# Substitutions in a minibinder against a Streptomyces DUF397 protein

The starting design was a helical minibinder of 73 residues, modelled against a DUF397 domain-containing protein from Streptomyces.

Target sequence: MYDRPAPRRTTTGYGRCDDCGRSVLYALTTKHRKIIPVDPPEDRDGNQAVSIRDTTYWTRQLSKDRPGLEPGETLRRPHFATCPVALARAAAAARAAAARRTAGRATTGVRPVRWQW

Starting binder sequence: GPEEPSDRLIFEIVMSFGASPDEAGYAAIFRENPRWARYADEIIAIGRRVRNRDIDIEDAFDALERIAARIRQ

Predicted structure:
């Protein structure tokens, strides 16, 4: 798949994240039937209530309308919140945005000090 | 034409809001991307509602699809 889009996953179950390579569990959302990765360990700080039915893994997100686990559900964290590639992307974006705000502020009234850039 | 790696990224970021306290990093991704910047405030608001459990992942998908439809117009 080197210069091609990766094949879209069509089944649920254990696999690997395409970005970071860590083990994930792919589960199907109940309304839109999207396959999303969750982290395999149970996690009481998670928000994905994962279950298995007929060899398919399902997930629903806890919300105020359905806030508790139901029979057969276990709580997991979505992989998007722990993926090191996603976290590094967010951190890099935050640093770049902060640097632009500092540079813009420095040039609106005072010349920036050269060694501070 | 083709679409979607960027739509997947938007969804990842909204889900990350729901599971992580670090809004500043994720908000910057929306504000710094020329494709999304015009809609960044709306997308960030969706992420906050997911975090507050006011909506779930299915509602977030619906809201994001409505934004995507406006981008395509």
């Amino acid at each position: 798949m080197y210069d091609r889009p990766a094949p879209r996953r069509t089944t649920t179950g254990y696999g690997r994240c395409d970005d970071c390579g860590r083990s994930v569990l792919y589960a199907l959302t109940t309304k839109h039937r999207k396959i999303i990765p969750v982290d395999p360990p149970e996690d009481r700080d998670g928000n994905q209530a994962v279950s298995i039915r007929d060899t398919t893994y399902w997930t629903r997100q806890l919300s105020k309308d359905r806030p508790g686990l139901e029979p057969g559900e276990t709580l997991r964290r979505p992989h998007f919140a722990t993926c090191p590639v996603a976290l590094a992307r967010a951190a890099a974006a935050a640093r770049a945005a902060a640097a632009r705000r500092t540079a813009g502020r420095a040039t609106t009234g005072v010349r920036p000090v050269r060694w501070q850039w | 034409g083709p679409e979607e790696p960027s739509d997947r990224l938007i969804f990842e970021i909204v889900m990350s809001f729901g599971a992580s306290p670090d809004e500043a990093g994720y908000a910057a991704i929306f504000r710094e991307n020329p494709r999304w910047a015009r809609y960044a405030d709306e997308i960030i608001a969706i992420g906050r509602r997911v975090r507050n459990r006011d909506i779930d992942i299915e509602d977030a998908f619906d809201a994001l699809e409505r934004i995507a439809a406006r981008i395509r117009q």

All structures and binding effects described here were computed, not measured.

In binder helix 1, E12, M15 and S16 gathered around target F80, and A19 rested on target P78. Helix 2 laid Y26, A28 and I29 against an alanine-rich target helix, around its A90 and A93. The binder loop carrying R53 and D54 met target S63 and K64, while helix 4 faced the target stretch from T29 to K34. Each variant was compared with the reference, meaning the best design up to that point.

## R to I at position 53

The substitution of R to I at position 53 was predicted to impair binding severely. In the reference, this loop arginine lay against target S63 and formed a backbone-to-backbone hydrogen bond with target K64. A β-branched isoleucine may have suited the loop's shape poorly, but the variant could not be placed reliably on the target, so the cause remained uncertain. The starting design stayed the reference.

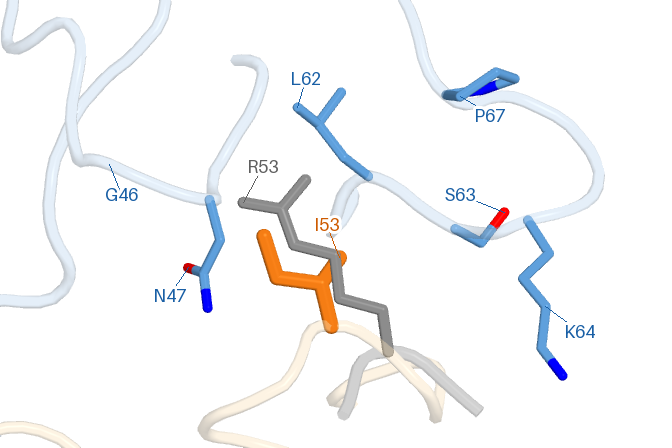
R to I at position 53, with the old side chain in gray, the new one in orange, and target residues including L62, S63 and K64 in blue. Dashes in these pictures mark polar contacts in a single prediction; only those that persist from model to model count as bonds in the text.

## E to Y at position 32 and D to F at position 62

Combining E to Y at position 32 with D to F at position 62 was computed to be highly unfavorable. Binder E32, in helix 2, had formed a salt bridge with target R100, and binder D62, in helix 4, had paired with target K31 and hydrogen-bonded to target H32. Neutral aromatic rings cannot replace such charge pairs. No dependable bound structure emerged, and the loss could not be assigned to either substitution. Neither was kept.

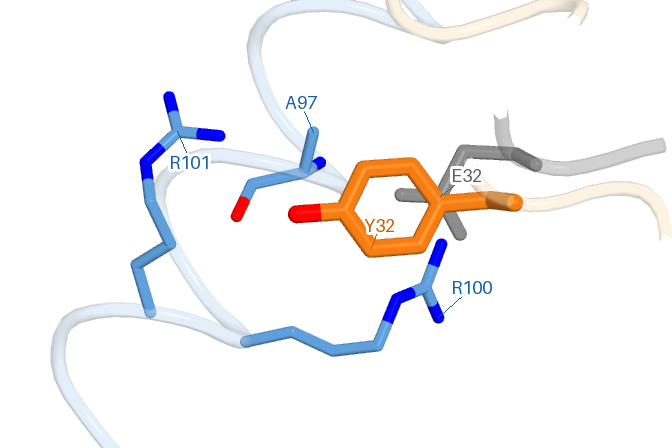
E to Y at position 32, with the variant overlaid on the reference pose near target A97, R100 and R101.

## L to F at position 9

With L to F at position 9, predicted binding was essentially unchanged. The helix 1 leucine had only grazed target R89, and phenylalanine found no lasting partner. Elsewhere, binder I57 lost contact with target T29. A larger hydrophobic group apparently offered little at this fringe of the interface, and leucine stayed.

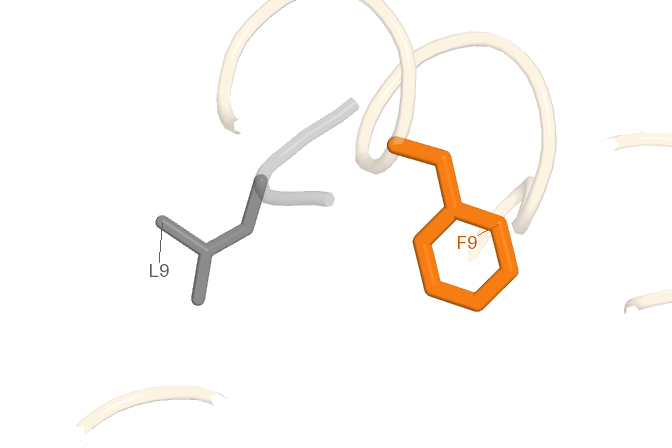
L to F at position 9, with the old binder overlaid on the new pose and no target residue near enough to draw.

## I to Q at position 57

The modelled interface improved with I to Q at position 57. Isoleucine in helix 4 had rested against target T29 and Q61. Glutamine kept the contact with target Q61 and added a hydrogen bond to target Q48, while the backbone of binder I55 gained one to target Q61. These polar neighbors probably suited an amide better than a hydrocarbon. This variant became the reference.

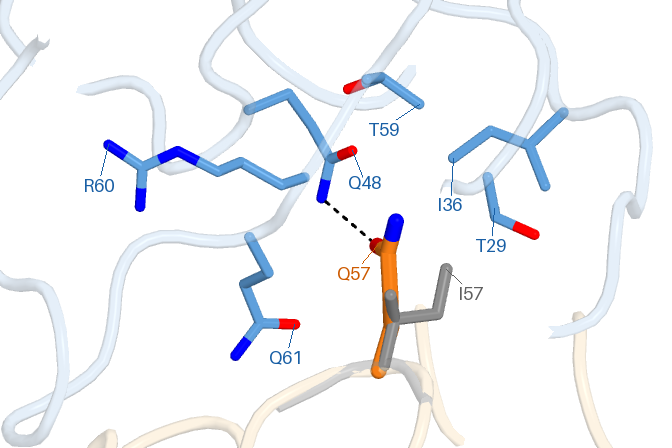
I to Q at position 57, beside target T29, Q48 and Q61.

## E to S at position 58

Changing E to S at position 58 was predicted to impair binding greatly. The helix 4 glutamate had hydrogen-bonded to the backbone of target T30, K31 and H32, and also to the histidine side chain. Serine retained contact with target K31 and made a backbone hydrogen bond to target H32, but the binder shifted. Serine was probably too short to replace a carboxylate that gathered the loop's backbone donors, and new contacts with target R77 and T29 did not compensate. Glutamate was retained.

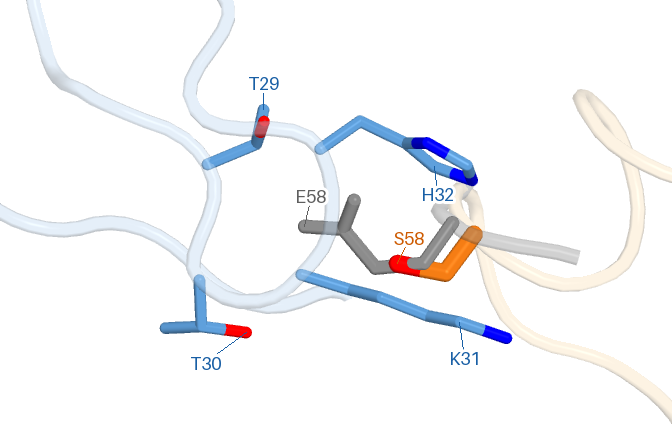
E to S at position 58, facing target T29, T30, K31 and H32.

## E to A at position 32 and E to D at position 58

The modelled interface deteriorated when E to A at position 32 accompanied E to D at position 58. Alanine gave up the contacts with target A97 and R100. Aspartate still bonded to the backbone of target K31 and H32 and reached target T29, but lost the backbone of target T30. The shorter acid seemed to reproduce the network only in part, although its effect could not be separated from that of alanine. The reference stood.

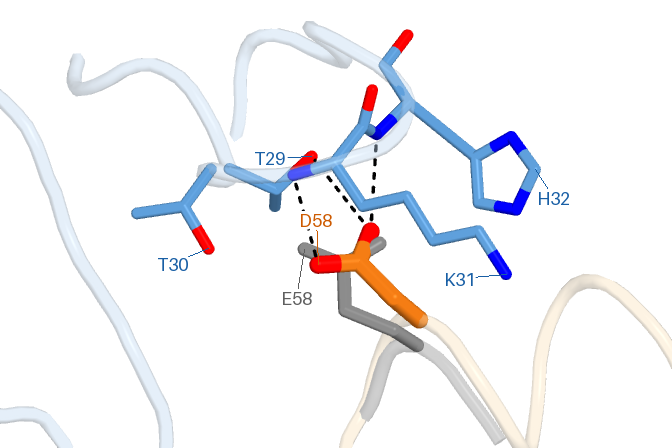
E to D at position 58, next to target T29 through H32.

## Q to E at position 57

The substitution of Q to E at position 57 was computed to be strongly unfavorable. Glutamate touched target T29 and Q61 and bonded to the latter's backbone, but the hydrogen bond to target Q48 disappeared, as did one from binder R53 to target G46. A new salt bridge between binder D59 and target K31 did not offset this. The two side chains are similar in size, so the likely cost was placing a charge, with no hydrogen-bond donor, where neutral residues had fitted. Glutamine stayed.

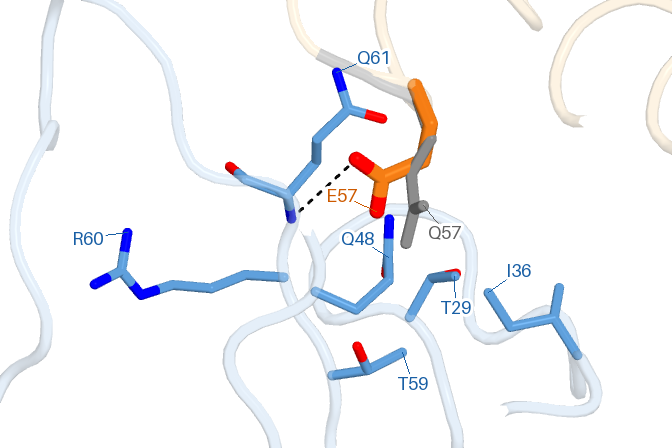
Q to E at position 57, among target T29, Q48 and Q61.

## E to S at position 32

Changing E to S at position 32 was computed to be roughly neutral, and the reference was kept. Serine lost target A97 and the salt bridge to target R100 but touched target W115, while binder L9 and W36 met target W117. Either the salt bridge contributed little, as is common for exposed charge pairs, or the new contacts balanced its loss.

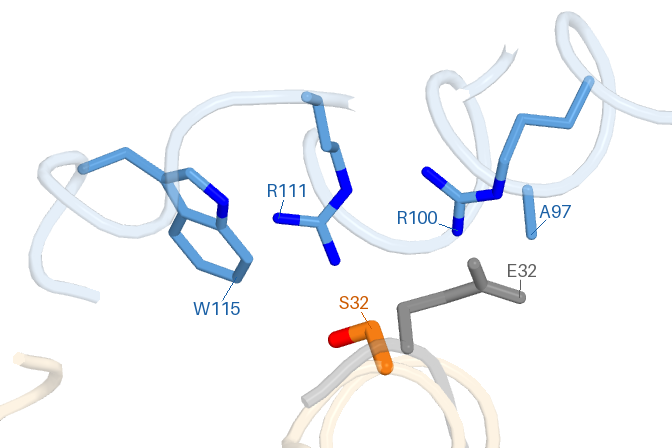
E to S at position 32, with target A97, R100, R111 and W115.

## G to D at position 25

The substitution of G to D at position 25 was predicted to impair binding. Glycine in helix 2 had lain just within reach of target A90, A93 and A94, whereas aspartate pressed on target A90. Alanine methyl groups offer a carboxylate nothing in exchange for the water it sheds, which may explain why the added contact did not help. Glycine was retained.

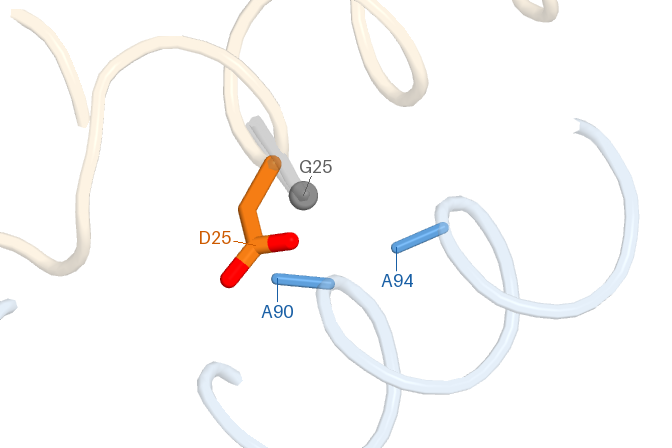
G to D at position 25, opposite target A90 and A94.

## A to V at position 28 and E to Q at position 58

With A to V at position 28 and E to Q at position 58, the modelled interface deteriorated sharply. Alanine had rested on target A93, and glutamate had held the target loop from T30 to H32. The variant had no trustworthy placement. Extra bulk between the helices and loss of the carboxylate were both plausible causes, and neither substitution was carried forward.

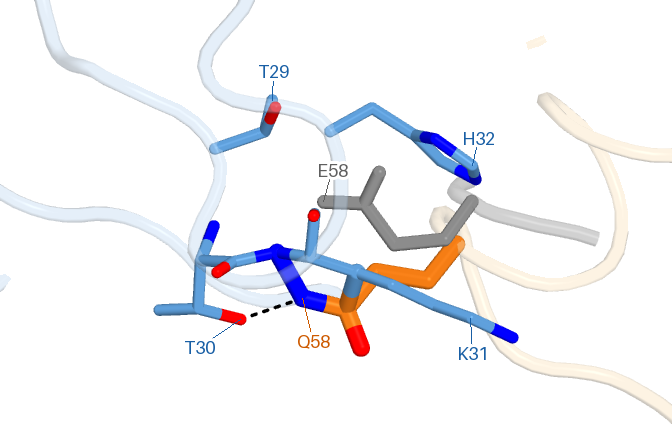
E to Q at position 58, near target T30, K31 and H32.

## M to Q at position 15 and E to P at position 58

Pairing M to Q at position 15 with E to P at position 58 was computed to be very unfavorable. Methionine had supplied a nonpolar contact with target F80, to which glutamine is less suited, and proline cannot make glutamate's side-chain hydrogen bonds to the target loop. Without a reliable model of the complex, these explanations remained tentative. The reference did not change.

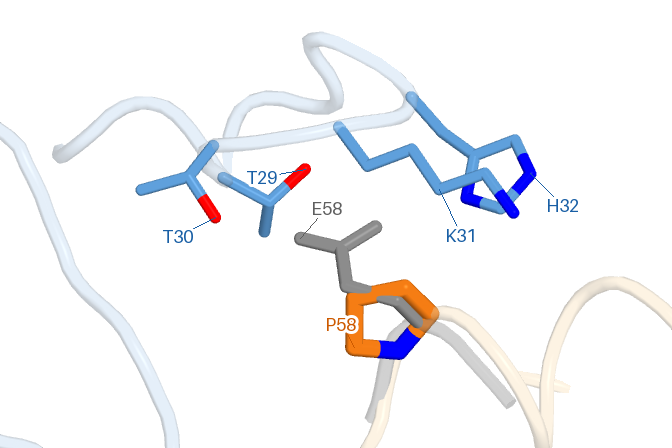
E to P at position 58, with the variant superimposed on the reference pose beside target T29 through H32.

## F to E at position 11 and S to A at position 16

Together, F to E at position 11 and S to A at position 16 were predicted to improve binding. Both lay in helix 1. Phenylalanine had leaned on target I36, whereas glutamate lay along target K34 and formed a salt bridge with it. Alanine lost serine's hydrogen bond to the backbone of target F80 but stayed against that residue, and binder Q57 gained a backbone hydrogen bond to target Q61. The charge pair and alanine's preference for helices could each have helped, but neither substitution was tested alone. Both entered the reference.

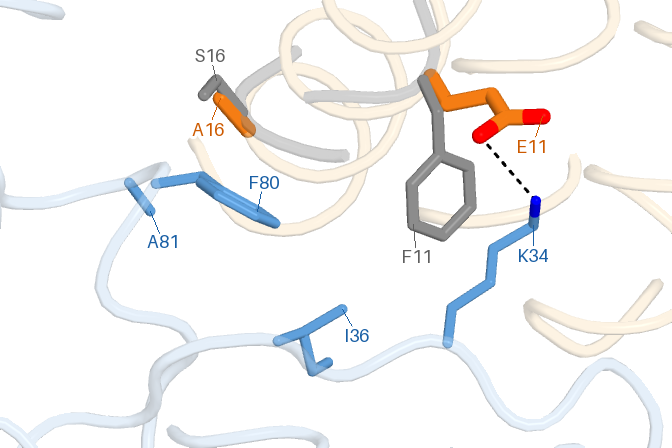
F to E at position 11 and S to A at position 16, with target K34, I36, F80 and A81.

## P to L at position 5

The substitution of P to L at position 5 was computed to be favorable. Proline, in the loop before helix 1, had only brushed target Y2, and leucine made no persistent target contact. However, binder E3 gained a salt bridge with target R89. The benefit may have been indirect, with removal of the proline ring letting the binder's N-terminus rearrange. This variant became the reference.

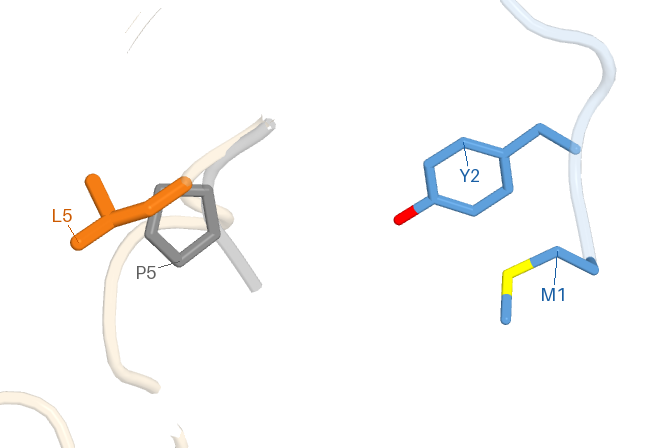
P to L at position 5, near target M1 and Y2.

## A to I at position 28

Changing A to I at position 28 was predicted to impair binding substantially. Alanine had touched only target A93, while isoleucine also reached target A94 and A97. New contacts appeared with target D19, P78 and R89, but binder E3, A16 and R53 lost their respective links to target R89, F80 and G46. The larger side chain may have acted as a wedge between closely fitted helices, disturbing distant contacts. Alanine stayed.

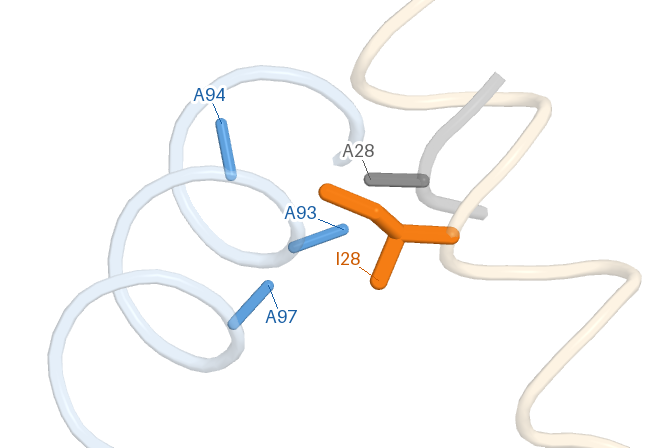
A to I at position 28, against target A93, A94 and A97.

## D to G at position 56

The modelled interface deteriorated greatly with D to G at position 56. Both residues made only glancing contact with target Q61 and S63, so direct contacts did not explain the result. Elsewhere, binder E3 lost its salt bridge, while binder Y26 and F61 gained contacts with target F80 and T29, respectively. Aspartate often caps the start of a helix, and glycine may have loosened the loop leading into helix 4. The substitution was not kept.

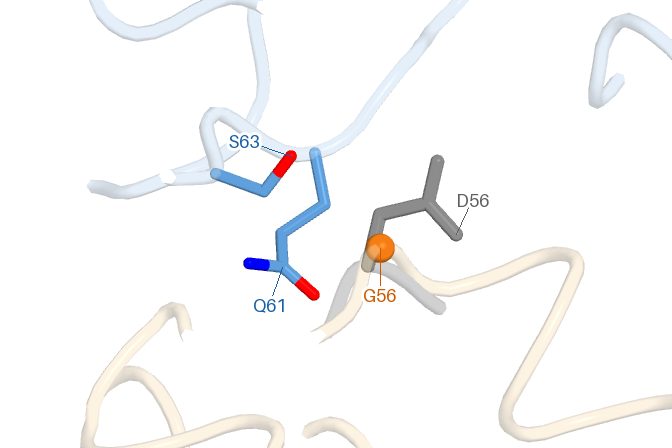
D to G at position 56, beside target Q61 and S63.

## I to M at position 13 and M to L at position 15

The combination of I to M at position 13 and M to L at position 15 left predicted binding about the same. Binder position 13 remained at the edge of target R89, and leucine kept the contact with target F80 while losing target I36. The binder E3 salt bridge disappeared, and contacts formed with target I35 and T29. These changes may have offset one another, and the reference was retained.

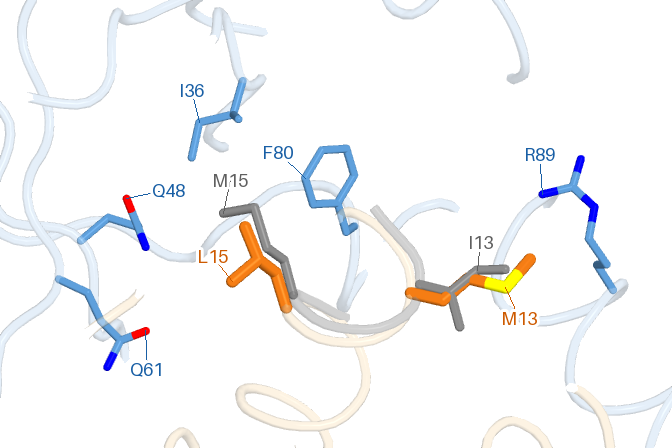
I to M at position 13 and M to L at position 15, with target I36, F80 and R89.

## The final design and what the target favored

The best design carried P to L at position 5, F to E at position 11, S to A at position 16 and I to Q at position 57. Its interface was modelled with confidence, and it was predicted to bind far better than the starting design.

Final binder sequence: GPEELSDRLIEEIVMAFGASPDEAGYAAIFRENPRWARYADEIIAIGRRVRNRDIDQEDAFDALERIAARIRQ

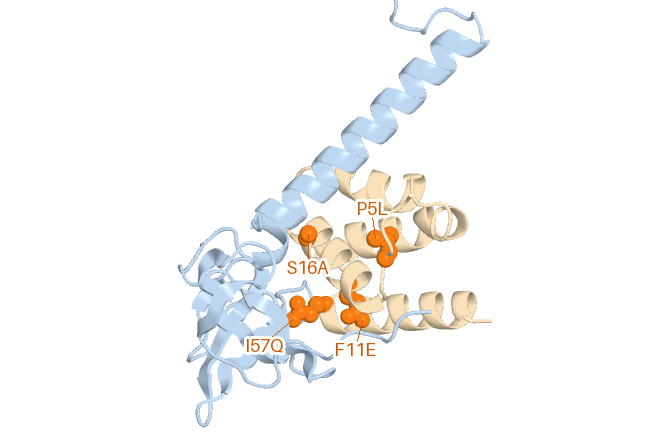
The whole final complex, with the target in pale blue, the binder in pale orange and the substituted side chains as orange spheres.

On the polar side of the site, the predictions favored glutamate at binder position 58 to hold the target loop from T30 to H32, as every variant lacking it fared worse. They also favored neutral glutamine at position 57, facing target Q48 and Q61, and retention of binder R53 and D56 in the preceding loop. Against the target's alanine-rich helix, the small binder residues G25 and A28 were preferred.

In helix 1, the predictions supported a nonpolar residue at position 15 against target F80, along with the combination of binder E11, paired with target K34, and binder A16. Leucine was preferred to proline at position 5, while positions 9 and 32 each tolerated a substitution. The changes to avoid, by these predictions, were negative charge at binder positions 25 and 57, bulk at 28, isoleucine at 53, glycine at 56, and a shorter or uncharged side chain at 58.